# Mutating a nanobody against a GntR family regulator

The target was a GntR family transcriptional regulator from Lactobacillaceae.

Target sequence: MTEAKYKKIEAILKQRIIDQTYPLNSLLPKEIELAAEFNTSRPTINHAIHNLVQQGFLEQCKRLGTIVKRNKITQEFTHVIQSYNQEMDDKD

Starting nanobody, numbered sequentially: EVQLVESGGGLVRAGGSLRLSCAASLRTSSIRILITGWFRQDPGKEREFVAAIYSSTGDTSYPDSVKGRFTISKDNARNAVYLQMNNLKPEDTAVYYCAVLAFNSSSLKFFAYWGQGTQVTVSS

Structure prediction before any mutation:
């Protein structure tokens, strides 16, 4: 699929992080497990994960995997409000 | 897609209590509220974060300025979120705004919605 597919996966993973389906300081499912869940390739999952790392929602650790790195609800609330405003401005 | 109606503001003496309510109306079933929060604003200043609650877990967060005095809670049966404000001080005087962060599962986009605000005035 296109670049749009990794964006859809990014949004779904972000929603799960924000609603704490993936709890703070927990390990994200492995890339191969996510690729199977979303019926997509590992590079597509990796792209979505890297974007979330850049946004500060995740941290990749060589031996542990990918960790959910938001530990204050106010930081997540503020960050997502700012992302919403940016998405509106950039896409419209 | 989401309409927010605040209520419960008013005038109260220092040391008193007020309970603010925020009722949410969802226009479509594809919208999920992820976080509900309260902000407050003095004229000429930026909005200040006051409290937030995660819809899925009920986890809450407060800044030090209100911790121990304010409690945010939700009532799923009434589709409402409350801010219980105890031991109010003149410094708590502000317009209080309810805000939500929502996710639309059809568009896979995040939206922020704000209420119109309710005045809280704390007299000495």

All structures and binding outcomes here were predicted by computer, and none was measured in an experiment.

## 1. Ser56, Thr57 and Leu108

The first step changed the binder's Ser56 to Gly, Thr57 to Ser and Leu108 to Phe. In CDR2, Ser56 had hydrogen-bonded to the backbone of target Asp19, and Thr57 had touched target Gln20. In CDR3, Leu108 had rested against target Lys8 and Ile12.

The predicted effect was positive, making this the current lead. Gly56 and Ser57 both formed backbone-to-backbone hydrogen bonds with Asp19, Ser57 also bonded to Gln20, and Phe108 added target Ala11. Smaller side chains may have let CDR2 settle closer, though no mutation was tested alone.

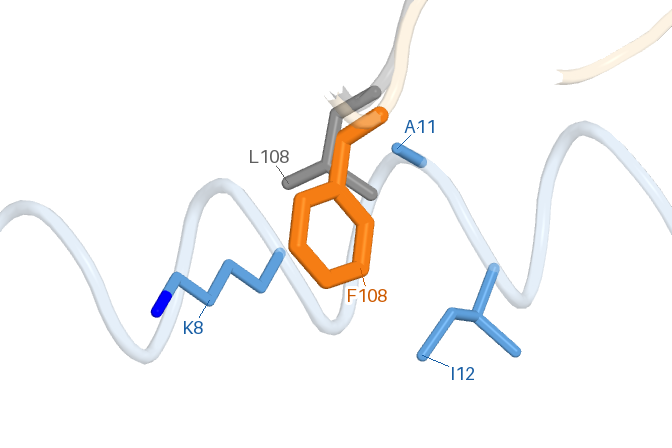
Leu108 to Phe beside target Lys8, Ala11 and Ile12, with the old side chain gray, the new one orange and target residues blue. These views use one predicted model apiece and draw its polar contacts as dashes; some don't hold up in repeat predictions, and the text doesn't count them.

## 2. Phe111

Next came Phe111 to His, at a CDR3 position that had leaned on target Met88.

This was computed to be favorable and was carried forward. His111 only grazed target Tyr84 and Met88, so the contacts did not explain the gain.

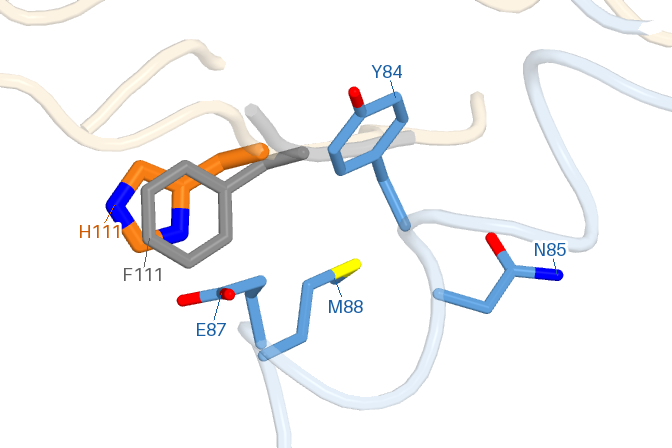
Phe111 to His near target Tyr84 and Met88.

## 3. Ala99, Leu101 and Phe110

CDR3 received Ala99 to Asn, Leu101 to Val and Phe110 to Leu. Ala99 had brushed target Phe77 and Ile81, Leu101 had met target Val80 and Tyr84, and Phe110 had spanned target Lys14, Gln15, Ile18 and Tyr84.

The predicted effect was strongly negative, and the current lead stayed. No reliable binding arrangement emerged. Shrinking two hydrophobic side chains while adding a polar one may have undermined the nonpolar center of the interface.

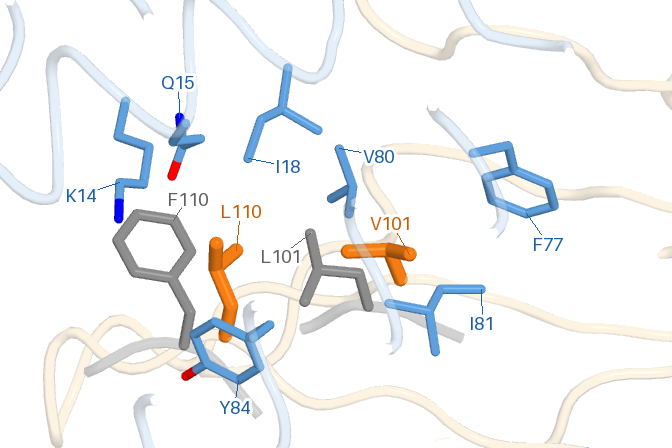
Phe110 to Leu and Leu101 to Val near target Ile18, Val80 and Tyr84.

## 4. Gly37 and Val100

This step paired Gly37 to Ile in CDR1 with Val100 to Glu in CDR3. The old residues had just reached target Phe77 and Ile81, respectively.

The pair was computed to be unfavorable and was dropped. Ile37 pressed against both target residues and Glu100 skimmed Phe77, but the binder shifted, and its Ile35 and Phe39 lost Phe77. The added bulk or charge may have displaced better contacts.

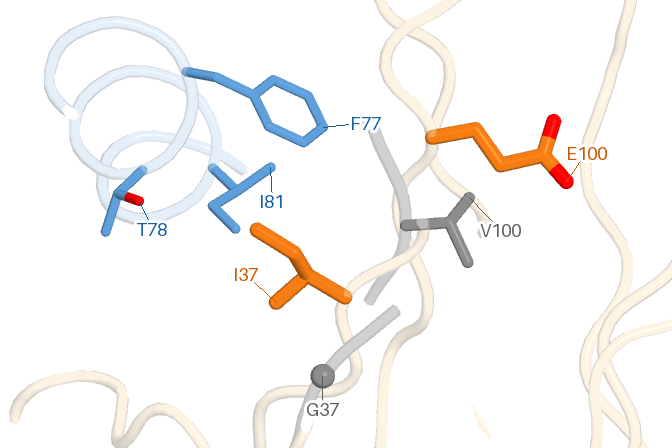
Gly37 to Ile and Val100 to Glu beside target Phe77, Thr78 and Ile81.

## 5. Tyr54

Tyr54 to Pro replaced a CDR2 ring that had lain against target Asp19 and Gln20.

With a negative predicted effect, it was set aside. Proline kept both neighbors, but binder Ser57 lost its backbone bond to Asp19, suggesting that the more constrained backbone altered the loop.

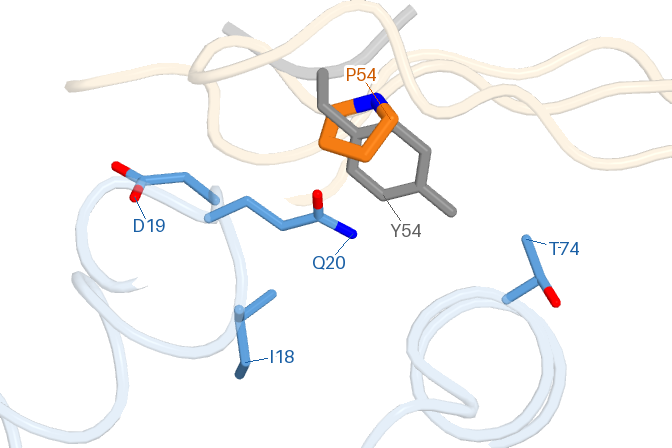
Tyr54 to Pro beside target Asp19 and Gln20.

## 6. Phe103 and Phe110

Here Phe103 to Val accompanied Phe110 to Leu. In CDR3, Phe103 had covered Ala11, Ile12 and Gln15 on a target helix, while Phe110 had contacted target Lys14, Gln15, Ile18 and Tyr84.

The combination was computed to be highly unfavorable. Val103 retained only Gln15, Leu110 kept only Ile18 and Tyr84, and binder Phe108 lost Ile12. The smaller side chains probably covered too little of the helix.

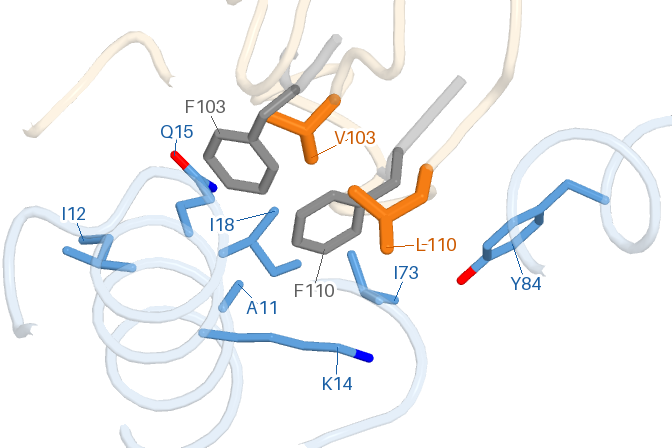
Phe103 to Val and Phe110 to Leu near target Ala11, Ile12, Gln15, Ile18 and Tyr84.

## 7. Phe103

Phe103 to Gln changed only the ring that had covered target Ala11, Ile12 and Gln15.

Its predicted effect was strongly negative. Glutamine made just faint contact with Ala11 and Gln15. As with valine, the result suggested that this patch needed a broad hydrophobic partner.

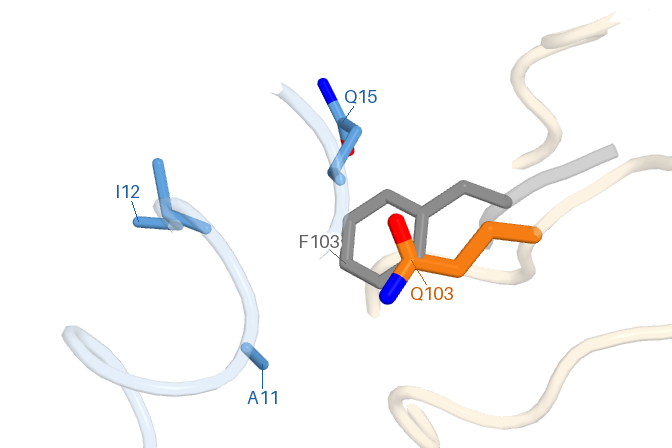
Phe103 to Gln facing target Ala11, Ile12 and Gln15.

## 8. Phe108

Phe108 to Lys put a charge where the ring had touched target Lys8 and Ile12.

The mutation was computed to be very unfavorable. Lys108 found no lasting partner, and binder Arg32 and Ala52 lost target Gln15 and Phe77, respectively. Lost hydrophobic contact and repulsion from Lys8 were plausible causes.

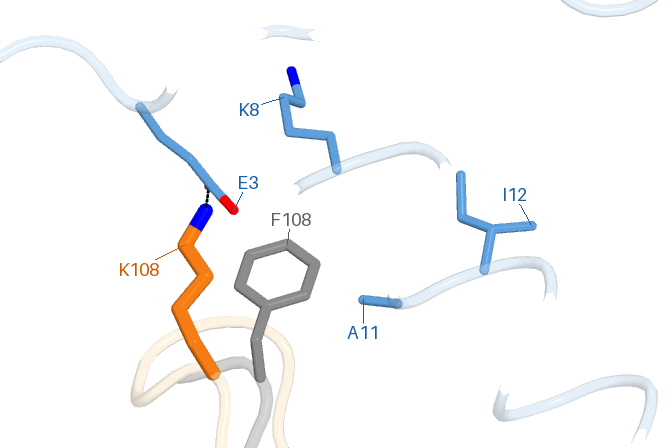
Phe108 to Lys near target Lys8 and Ile12.

## 9. Tyr54 and Leu101

This step combined Tyr54 to Gln with Leu101 to Trp. The tyrosine had adjoined target Asp19 and Gln20, and the leucine target Val80 and Tyr84.

The predicted effect was negative. Gln54 hydrogen-bonded to the backbone of target Ile18, while Trp101 bonded to target Glu76 and touched Phe77 and Val80. However, binder Arg32 and Leu34 lost target Gln15, and Leu34 also lost Asp19. Those CDR1 losses may have outweighed the new bonds.

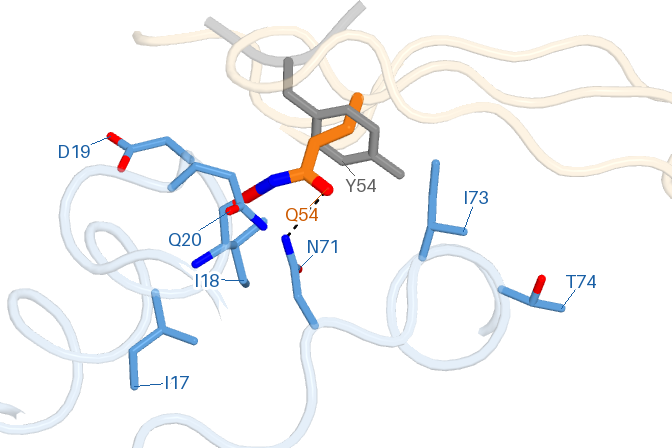
Tyr54 to Gln beside target Ile18, Asp19 and Gln20.

## 10. Tyr54, Gly56 and Phe108

Tyr54 to Arg, Gly56 to Arg and Phe108 to Trp came together. Tyr54 had contacted target Asp19 and Gln20, Gly56 had bonded to the Asp19 backbone, and Phe108 had met target Lys8 and Ile12.

The set was computed to be unfavorable. Arg54 and Arg56 formed salt bridges with target Glu76 and Asp19, respectively, and Trp108 kept the old ring's partners. Yet Arg54 sat near the like charge of target Arg70, and both backbone-to-backbone bonds with Asp19 vanished, perhaps costing more than the salt bridges supplied.

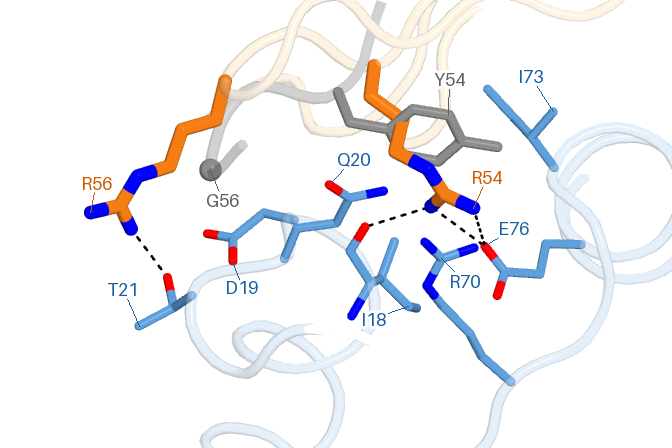
Tyr54 to Arg and Gly56 to Arg among target Asp19, Arg70 and Glu76.

## 11. Ile35 and Gly56

The next mutations were Ile35 to Asn and Gly56 to Ala. In CDR1, Ile35 had bridged target Ile18 and Phe77, while Gly56 had bonded to the backbone of target Asp19.

Their predicted effect was negative. Asn35 lost Ile18. Ala56 kept the backbone bond and reached target Thr21, but binder Ser57 lost its own bond to Asp19. Either polarity at a greasy site or crowding in the loop could have been responsible.

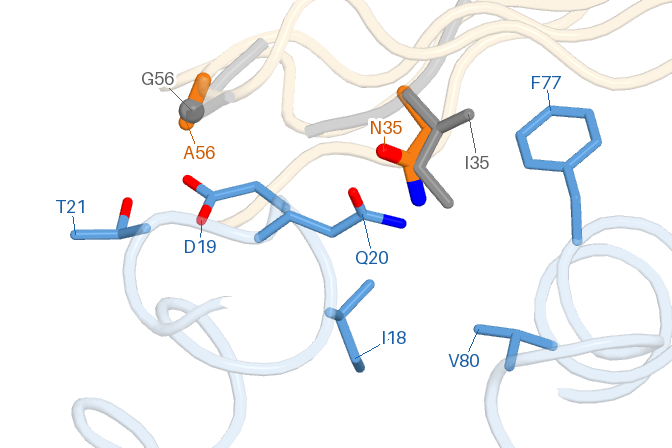
Ile35 to Asn and Gly56 to Ala near target Ile18, Asp19, Thr21 and Phe77.

## 12. Tyr54 and Phe108

Tyr54 to Phe was tried with Phe108 to Met. The tyrosine had sat against target Asp19 and Gln20, and Phe108 against target Lys8 and Ile12.

This step was computed to be unfavorable. Phe54 kept Gln20 but traded Asp19 for target Ile73 and Thr74, and Met108 held only Lys8. The missing hydroxyl, the lost Ile12 contact or both may have mattered.

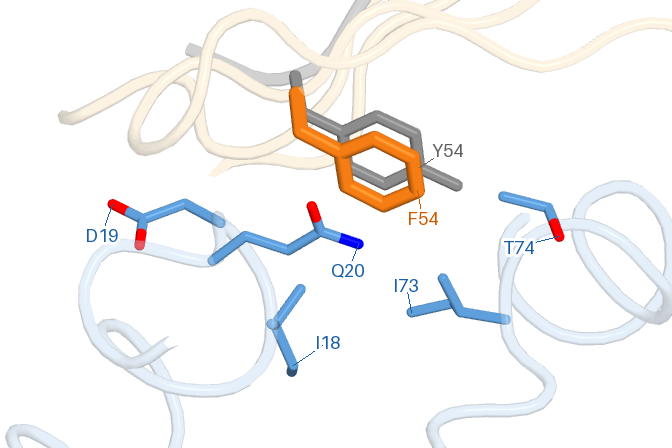
Tyr54 to Phe near target Gln20, Ile73 and Thr74.

## 13. Phe108 and His111

Phe108 to Leu restored the starting residue, alongside His111 to Pro. Phe108 had touched target Lys8 and Ile12, while His111 had lightly brushed target Tyr84 and Met88.

The predicted effect was roughly neutral, and the current lead remained. Leu108 contacted target Lys8 and Ala11, Pro111 had no consistent partner, and binder Ala112 gained Tyr84. Leucine seemed an adequate hydrophobic substitute, although the mutations could have offset each other.

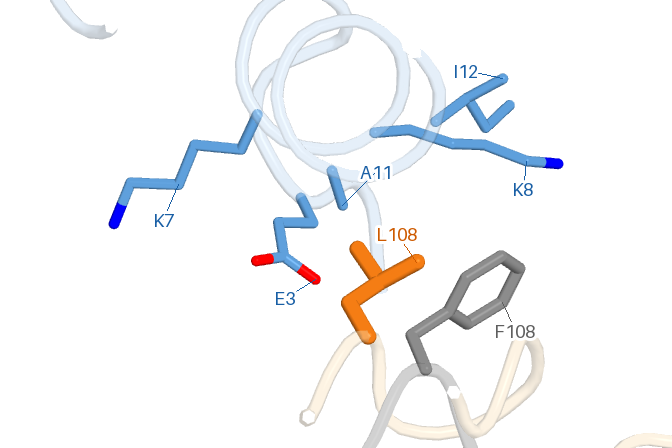
Phe108 to Leu beside target Lys8, Ala11 and Ile12.

## 14. Tyr54

Tyr54 to Lys exchanged the ring beside target Asp19 and Gln20 for a flexible, charged chain.

It was computed to be strongly unfavorable. The binder could not be placed with confidence, leaving no contacts to interpret. Losing the ring and bringing a positive charge near target Arg70 were possible causes.

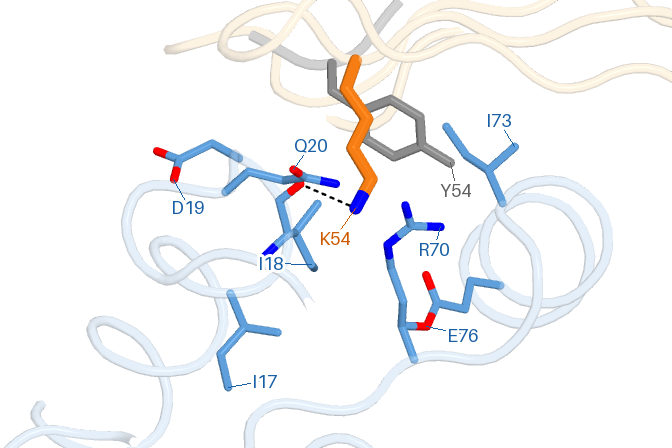
Tyr54 to Lys with target Asp19, Gln20 and Arg70.

## 15. Thr36 and Ser55

This step joined Thr36 to Ser in CDR1 with Ser55 to Tyr in CDR2. The old residues had made only glancing contact with target Phe77 and Asp19, respectively.

The predicted effect was positive, and this became the current lead. Both new residues touched the same partners just as lightly, so direct contacts offered no explanation.

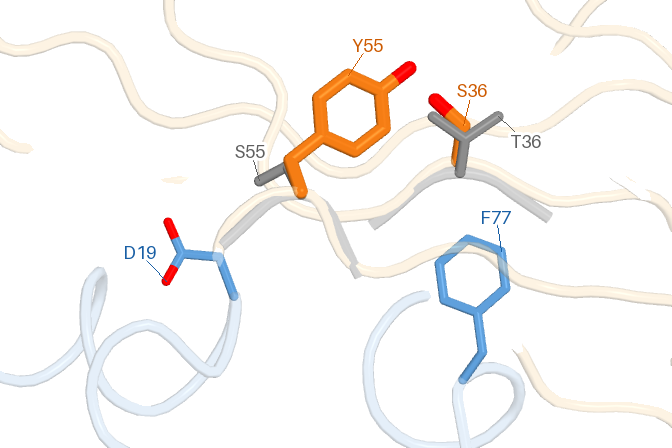
Thr36 to Ser and Ser55 to Tyr with target Phe77 and Asp19.

## 16. Tyr54

Tyr54 to Phe was now made alone. In the current lead, the tyrosine had rested on target Gln20.

The mutation was computed to be unfavorable and was not kept. Phe54 still met Gln20, but the binder's framework Trp114 lost its hydrogen bond to target Asn85. The hydroxyl apparently mattered, though local contacts did not show why.

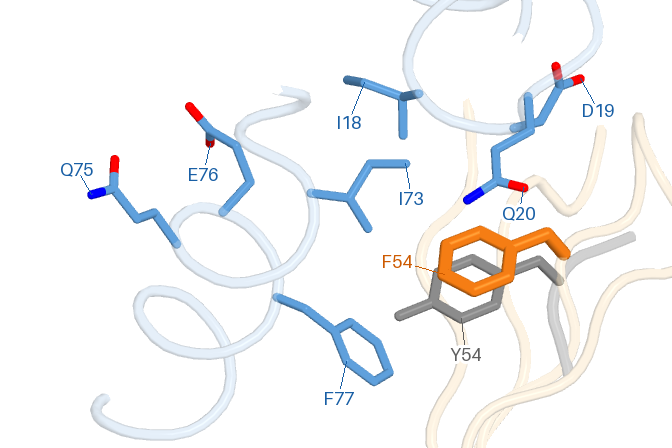
Tyr54 to Phe beside target Ile18, Asp19 and Gln20.

## What the predictions favored

The best design came from step 15 and carried Thr36 to Ser, Ser55 to Tyr, Ser56 to Gly, Thr57 to Ser, Leu108 to Phe and Phe111 to His. Relative to the start, their combined predicted effect was strongly positive, with moderate confidence in the modelled interface.

Final sequence: EVQLVESGGGLVRAGGSLRLSCAASLRTSSIRILISGWFRQDPGKEREFVAAIYYGSGDTSYPDSVKGRFTISKDNARNAVYLQMNNLKPEDTAVYYCAVLAFNSSSFKFHAYWGQGTQVTVSS

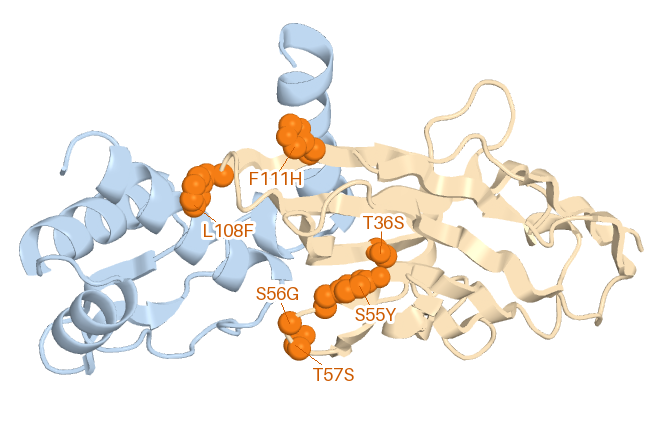
The final complex, with the target pale blue, the binder pale orange and side chains differing from the start as orange spheres.

The predictions favored hydrophobic cover over two helical stretches of the target. The binder's Phe103, Phe108 and Phe110 lay along the stretch from Lys8 to Ile18. The case for a ring was clearest at 103, while 108 appeared to accept leucine and 110 was never changed alone. The binder's Ile35, Phe39, Phe49, Leu101 and Trp114 covered the stretch from Phe77 to Asn85.

At the target's Asp19 and Gln20 loop, the favored binder kept a salt bridge from Arg32, tyrosine at 54, and small residues at 56 and 57 that bonded through their backbones.

The predictions argued against glutamine at 103, lysine at 108, any tested replacement of Tyr54, and combinations that shrank the hydrophobic side chains at 101, 103 and 110. They also disfavored designs that gained salt bridges or hydrogen bonds by adding bulk while giving up existing contacts.